User: What surface does this minibinder cover on its target, a GreA/GreB C-terminal domain-containing protein from Candidatus Saccharibacteria?

Target: MSLEFFILSEDLSWLDARIHELDKTIQDLGPEFYDVFNQSSETWHDNAPFDALRDKQSVLFAEYTHLRAIRQKAQLYRDAKDDSVVSIGKYITINNKKFHIAGDWTRNAGKTLNGITTISRQSPLAQEIIGKPAGTLTKYGIIENIVSTYGDK

Binder: MEGGGESDEEKEKRMKKLKKLMKKLFMLYLSQWQVFVMLIKVEKLSDENGEGKEENEEIKEFLFEEMEEIEKEIEEVKKEIREVKKQQ

Here is the predicted structure of the unmutated complex.
Amino acid sequence: MSLEFFILSEDLSWLDARIHELDKTIQDLGPEFYDVFNQSSETWHDNAPFDALRDKQSVLFAEYTHLRAIRQKAQLYRDAKDDSVVSIGKYITINNKKFHIAGDWTRNAGKTLNGITTISRQSPLAQEIIGKPAGTLTKYGIIENIVSTYGDK
Amino acid sequence: MEGGGESDEEKEKRMKKLKKLMKKLFMLYLSQWQVFVMLIKVEKLSDENGEGKEENEEIKEFLFEEMEEIEKEIEEVKKEIREVKKQQ
């Protein structure tokens, strides 16, 4: 297992945008706290509004800290323009199923979009096939092709 | 013999205690938000400047410890609120 933690550029872009969005949403909790305080200041008869606000805060804190930990260790993967073997960033076909090999973290792990299933480098399938050329028999089937872009070539 | 009900004076005292505890709970939630905002600021400073990263990591550790302490106080206050509500 490499000590390096690589991600693809599209996953890095999403990660940065999501962290920025969370930052803004977390800052916007300030006015929400003041609204709840003003509504509650004389009565304090019902804790449901501020419990809901605390639950929102807890969810945001958990997501923010999780994504920051990923961002802190992430490195942009520099794609080798060599389709002779399976590598990060490639699209491959096995048993008529199409896969996209992402880096060590992806927003789309295990998701199938437009007939293409995204898998991380950490996945068992990716671990089995990385480094192998088209035509190789693996326990998941024969690697049928390797391309850098879906629908290209 | 026991009465079935609570006096108006006893009810008022319990409601004042509950009000005080709910206000304390809100202030603890607000304190967590303030710590969270500080954590984000420290993260941004680390992104913008490579110098002082060790100092920023120490500050982050302190802020996480503060978050844990506030969480403990929240659970204690929530427990007190549950005890007061059982008397109703």

Advisor: It covers a mostly helical face, with aromatic residues such as F33, F50 and F61 among the charged D23, D51, R54 and R68. All structures and binding effects here are computed, so they may be mistaken.

User: Binder F26 touches target F33, V36, F37, W44 and F50, while E43 and D47 pair with target R68. What would you anticipate from F26Y+E43L+D47H?

Advisor: A predicted decline. Y26 keeps most contacts, L43 meets target Y64 and R68, and H47 reaches R71. Losing both salt bridges may contribute, but no mutation is isolated.

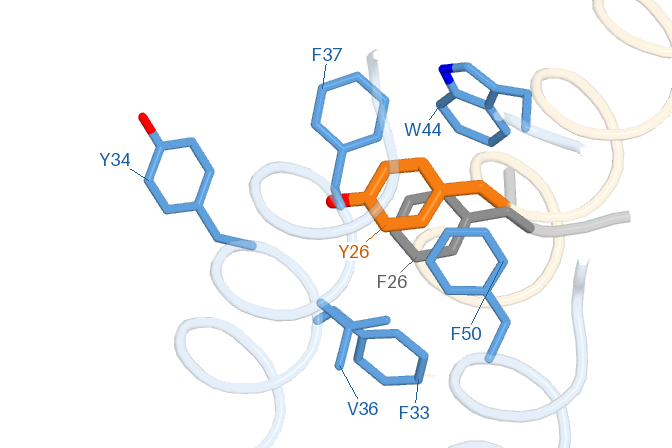
Binder F26Y near target F33, F37, W44 and F50, with the old side chain gray, the new orange and target residues blue. Each close-up shows one of several predicted models, with close polar atoms joined by dashes; a bond that most other predictions lack is treated as absent in the text.

User: Binder F36 contacts target Q57 and F61, V37 contacts Q27, and I40 contacts I26 and Y64. Should F36Y+V37T+I40W go into affinity maturation?

Advisor: No, predicted binding falls sharply. T37 loses its contact, and W40 spreads across target D23, I26, Q27, F61 and Y64. Its bulk may shift the helix, since three binder residues lose target F33.

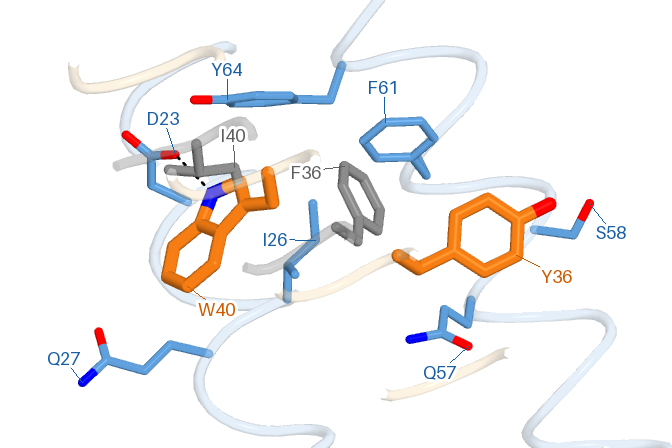
Binder I40W and F36Y near target I26, Q57, F61 and Y64.

User: On the binder's second helix, F64 and M67 make no steady target contact, and K85 grazes target N47. Does F64Q+M67Q+K85I compromise binding?

Advisor: No, it roughly matches the baseline in the prediction. None of the replacements engages the target, which probably explains the tolerance.

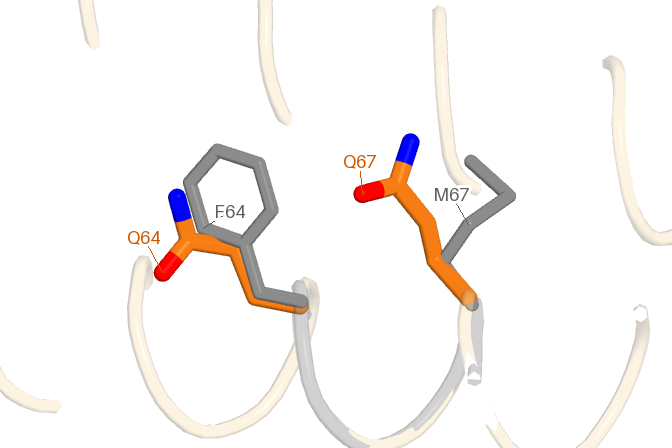
Binder F64Q and M67Q, with the old binder laid onto the new pose and no target residue nearby.

User: Is binding worse or better with E43G alone, which removes a binder salt bridge to target R68?

Advisor: Neither, as modelled. G43 hydrogen-bonds to R68 through the backbone, and that bridge seems dispensable.

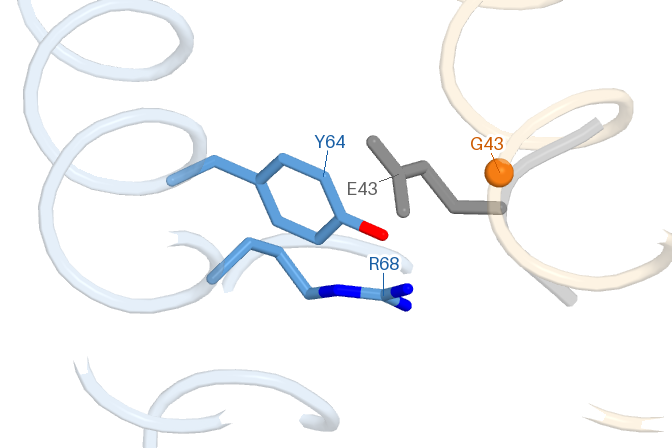
Binder E43G near target Y64 and R68.

User: What would you expect from I40D, where the binder's isoleucine rests on target I26 and Y64?

Advisor: Essentially no predicted change. D40 sits near the like-charged target D23 but hydrogen-bonds to Q27, which may compensate.

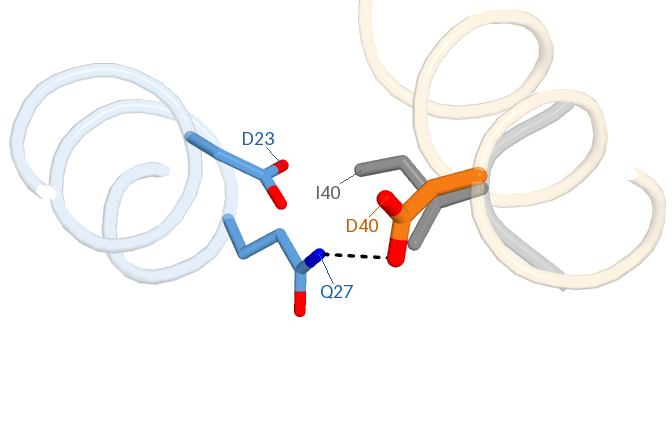
Binder I40D near target D23 and Q27, with the old binder laid onto the new pose.

User: Does F36Y alone, at the binder's contact with target Q57 and F61, belong in the maturation round?

Advisor: Yes, it boosts predicted binding and becomes the baseline. Y36 keeps the same partners, so its contacts don't explain the gain. The earlier triple variant's loss probably came from V37T, I40W or the combination.

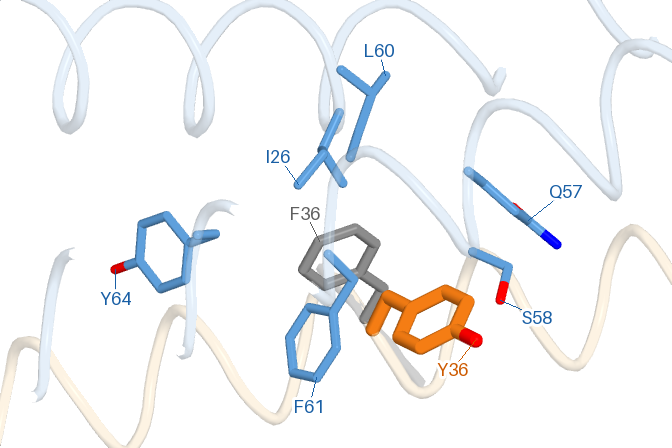
Binder F36Y near target Q57, F61 and Y64.

User: Binder E71 forms a salt bridge with target R54. Does E71D weaken binding?

Advisor: No, predicted binding holds level. The shorter acid still reaches R54.

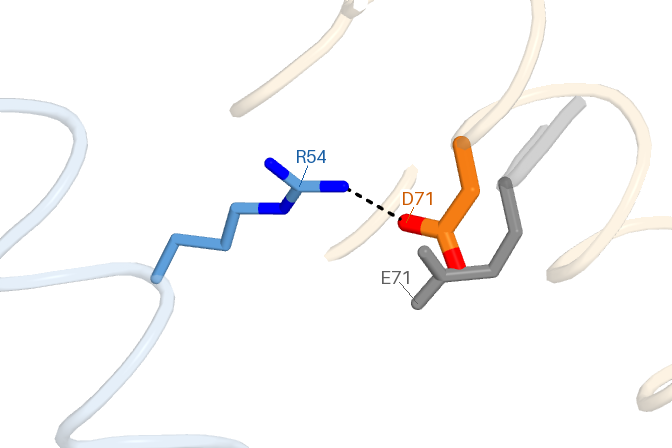
Binder E71D beside target R54.

User: Binder F26 lies in the target's aromatic patch, E43 pairs with R68, and I74 skims R54. Is F26N+E43R+I74V worse or better?

Advisor: Much worse, by prediction. N26 retains only target F37 and F50, V74 loses contact, and R43 hardly reaches the target. Repulsion between R43 and target R68 is plausible, though not isolated.

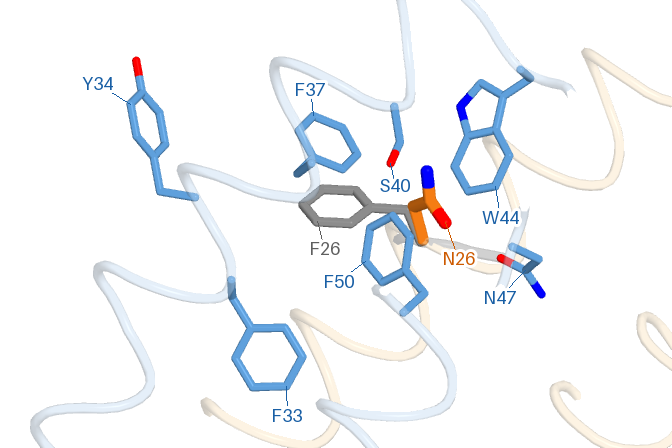
Binder F26N near target F33, F37, W44 and F50.

User: Binder K78 sits close to the similarly positive target R54. What do you anticipate from K78E?

Advisor: A decline in modelled binding. E78 bridges to R54 but approaches the negative target D51, and binder Q32 and E71 lose their bonds to R54. The new pair may simply cost more than it gains.

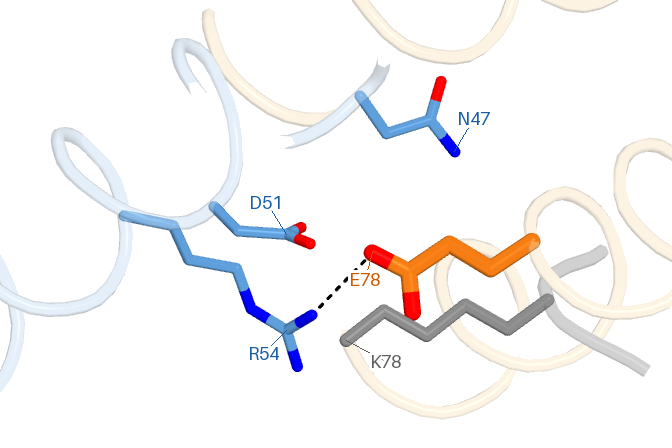
Binder K78E near target N47, D51 and R54.

User: Should E71N, which neutralizes a binder partner of target R54, go into maturation?

Advisor: It's optional, as predicted binding is unaffected. N71 hydrogen-bonds to R54, and binder E75 forms a salt bridge there, perhaps filling in.

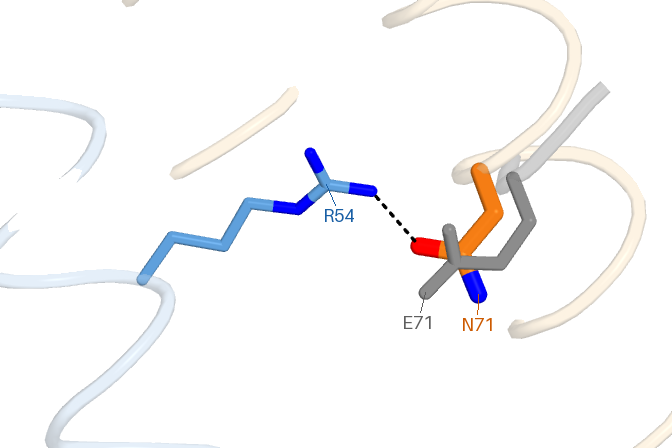
Binder E71N beside target R54.

User: Binder L25 leans on target F50. Does L25M compromise binding?

Advisor: No, it is predicted to match the baseline. M25 contacts target N47 instead, apparently an even trade.

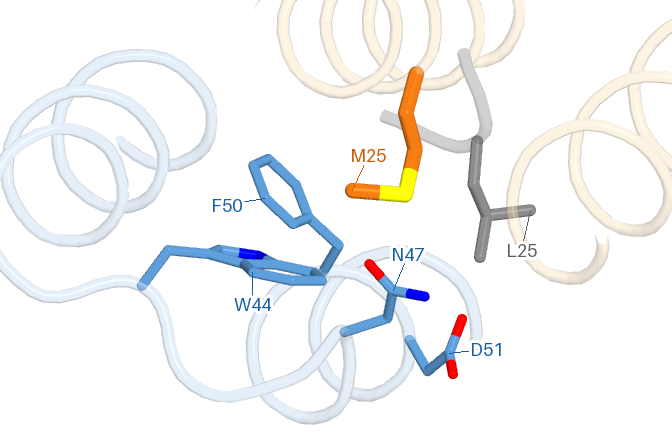
Binder L25M near target N47 and F50.

User: Binder F26 touches the aromatic patch, I40 touches target I26, F61 and Y64, and K85 touches D46. Worse or better with F26A+I40L+K85R?

Advisor: Far worse in the prediction. A26 loses target F33 and W44, L40 exchanges F61 for D23, and R85 disengages. Reduced packing may matter, but the blame can't be assigned.

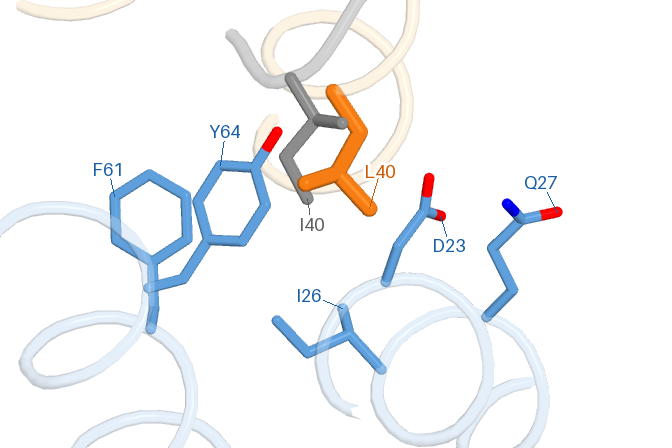
Binder I40L near target D23, I26, F61 and Y64.

User: What about F26G+L30I+E43I? Besides F26's aromatic contacts, binder L30 touches target Y34 and E43 pairs with R68.

Advisor: A predicted improvement, making this the baseline. G26 makes little contact, but binder I30 and M27 now reach target F37, and I43 lies against F61 and Y64. This hydrophobic packing may outweigh the lost ring, though no single mutation can be credited. Evidently binder F26 is not essential.

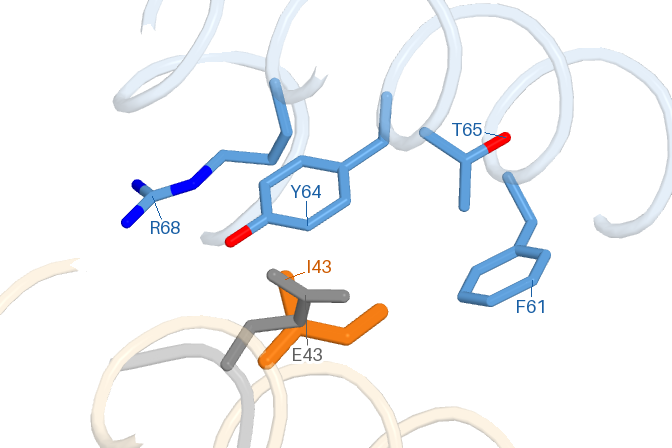
Binder E43I near target F61, Y64 and R68.

User: Binder S46 has no steady target contact. Is S46T worth including in maturation?

Advisor: It's optional, with computed binding about the same. T46 also stays clear of the target.

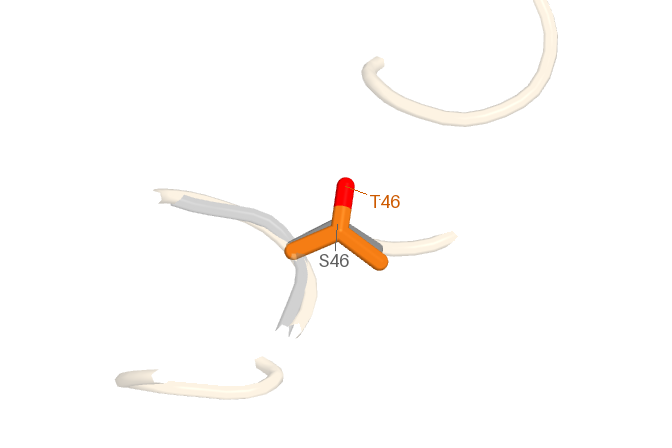
Binder S46T, with no target residue close enough to draw.

User: Binder I40 now nestles against target D23, I26, F61 and Y64. Does I40R compromise binding?

Advisor: Yes, severely, according to the prediction. R40 gives up that packing for a hydrogen bond to target Q27, without pairing with D23. Since aspartate was tolerated on an earlier baseline, arginine's length or positive charge may be the problem.

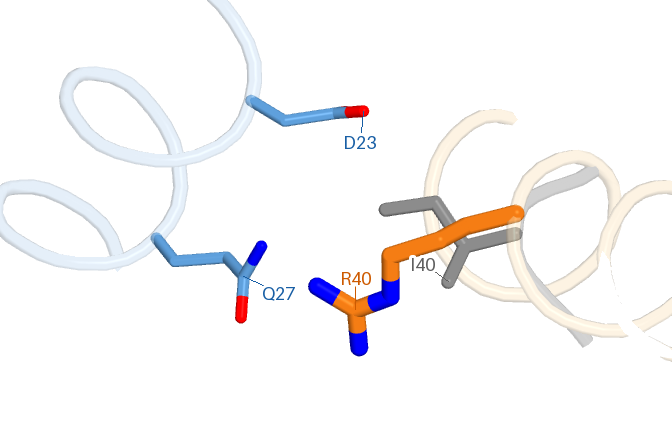
Binder I40R near target D23 and Q27, with the old binder laid onto the new pose.

User: Which design is best overall?

Advisor: The one carrying F26G+L30I+F36Y+E43I, predicted to bind far better than the start.

Final binder: MEGGGESDEEKEKRMKKLKKLMKKLGMLYISQWQVYVMLIKVIKLSDENGEGKEENEEIKEFLFEEMEEIEKEIEEVKKEIREVKKQQ

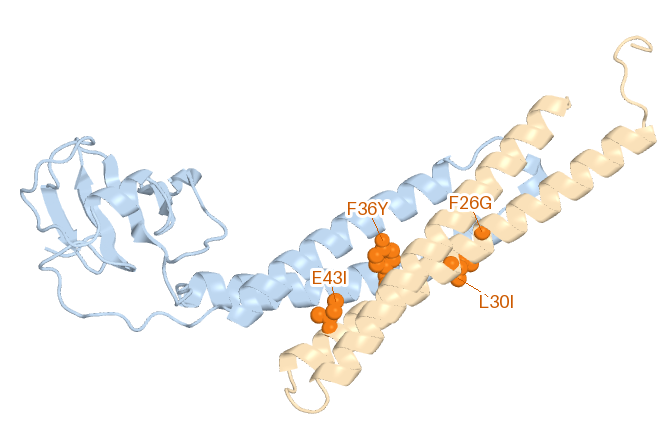
The final complex, with the target pale blue, the binder pale orange and the changed side chains as orange spheres.

User: So what does this target want from a binder?

Advisor: The predictions favor a helix with a continuous aromatic and hydrophobic face. Binder Y29 and W33, never varied, cover target F33, with Y29 also hydrogen-bonding to D51. Tyrosine at binder 36, against target Q57 and F61, is the only gain isolated to one mutation. Isoleucines at binder 30 and 43 suit the target's Y34/F37 and F61/Y64 patches, at least alongside G26.

Around the edges, binder 71 accepts glutamate, aspartate or asparagine facing target R54, while 78 prefers lysine to glutamate. The predictions favor keeping isoleucine at binder 40: avoid arginine there, and be wary of tryptophan and leucine, which appeared only in much poorer combinations.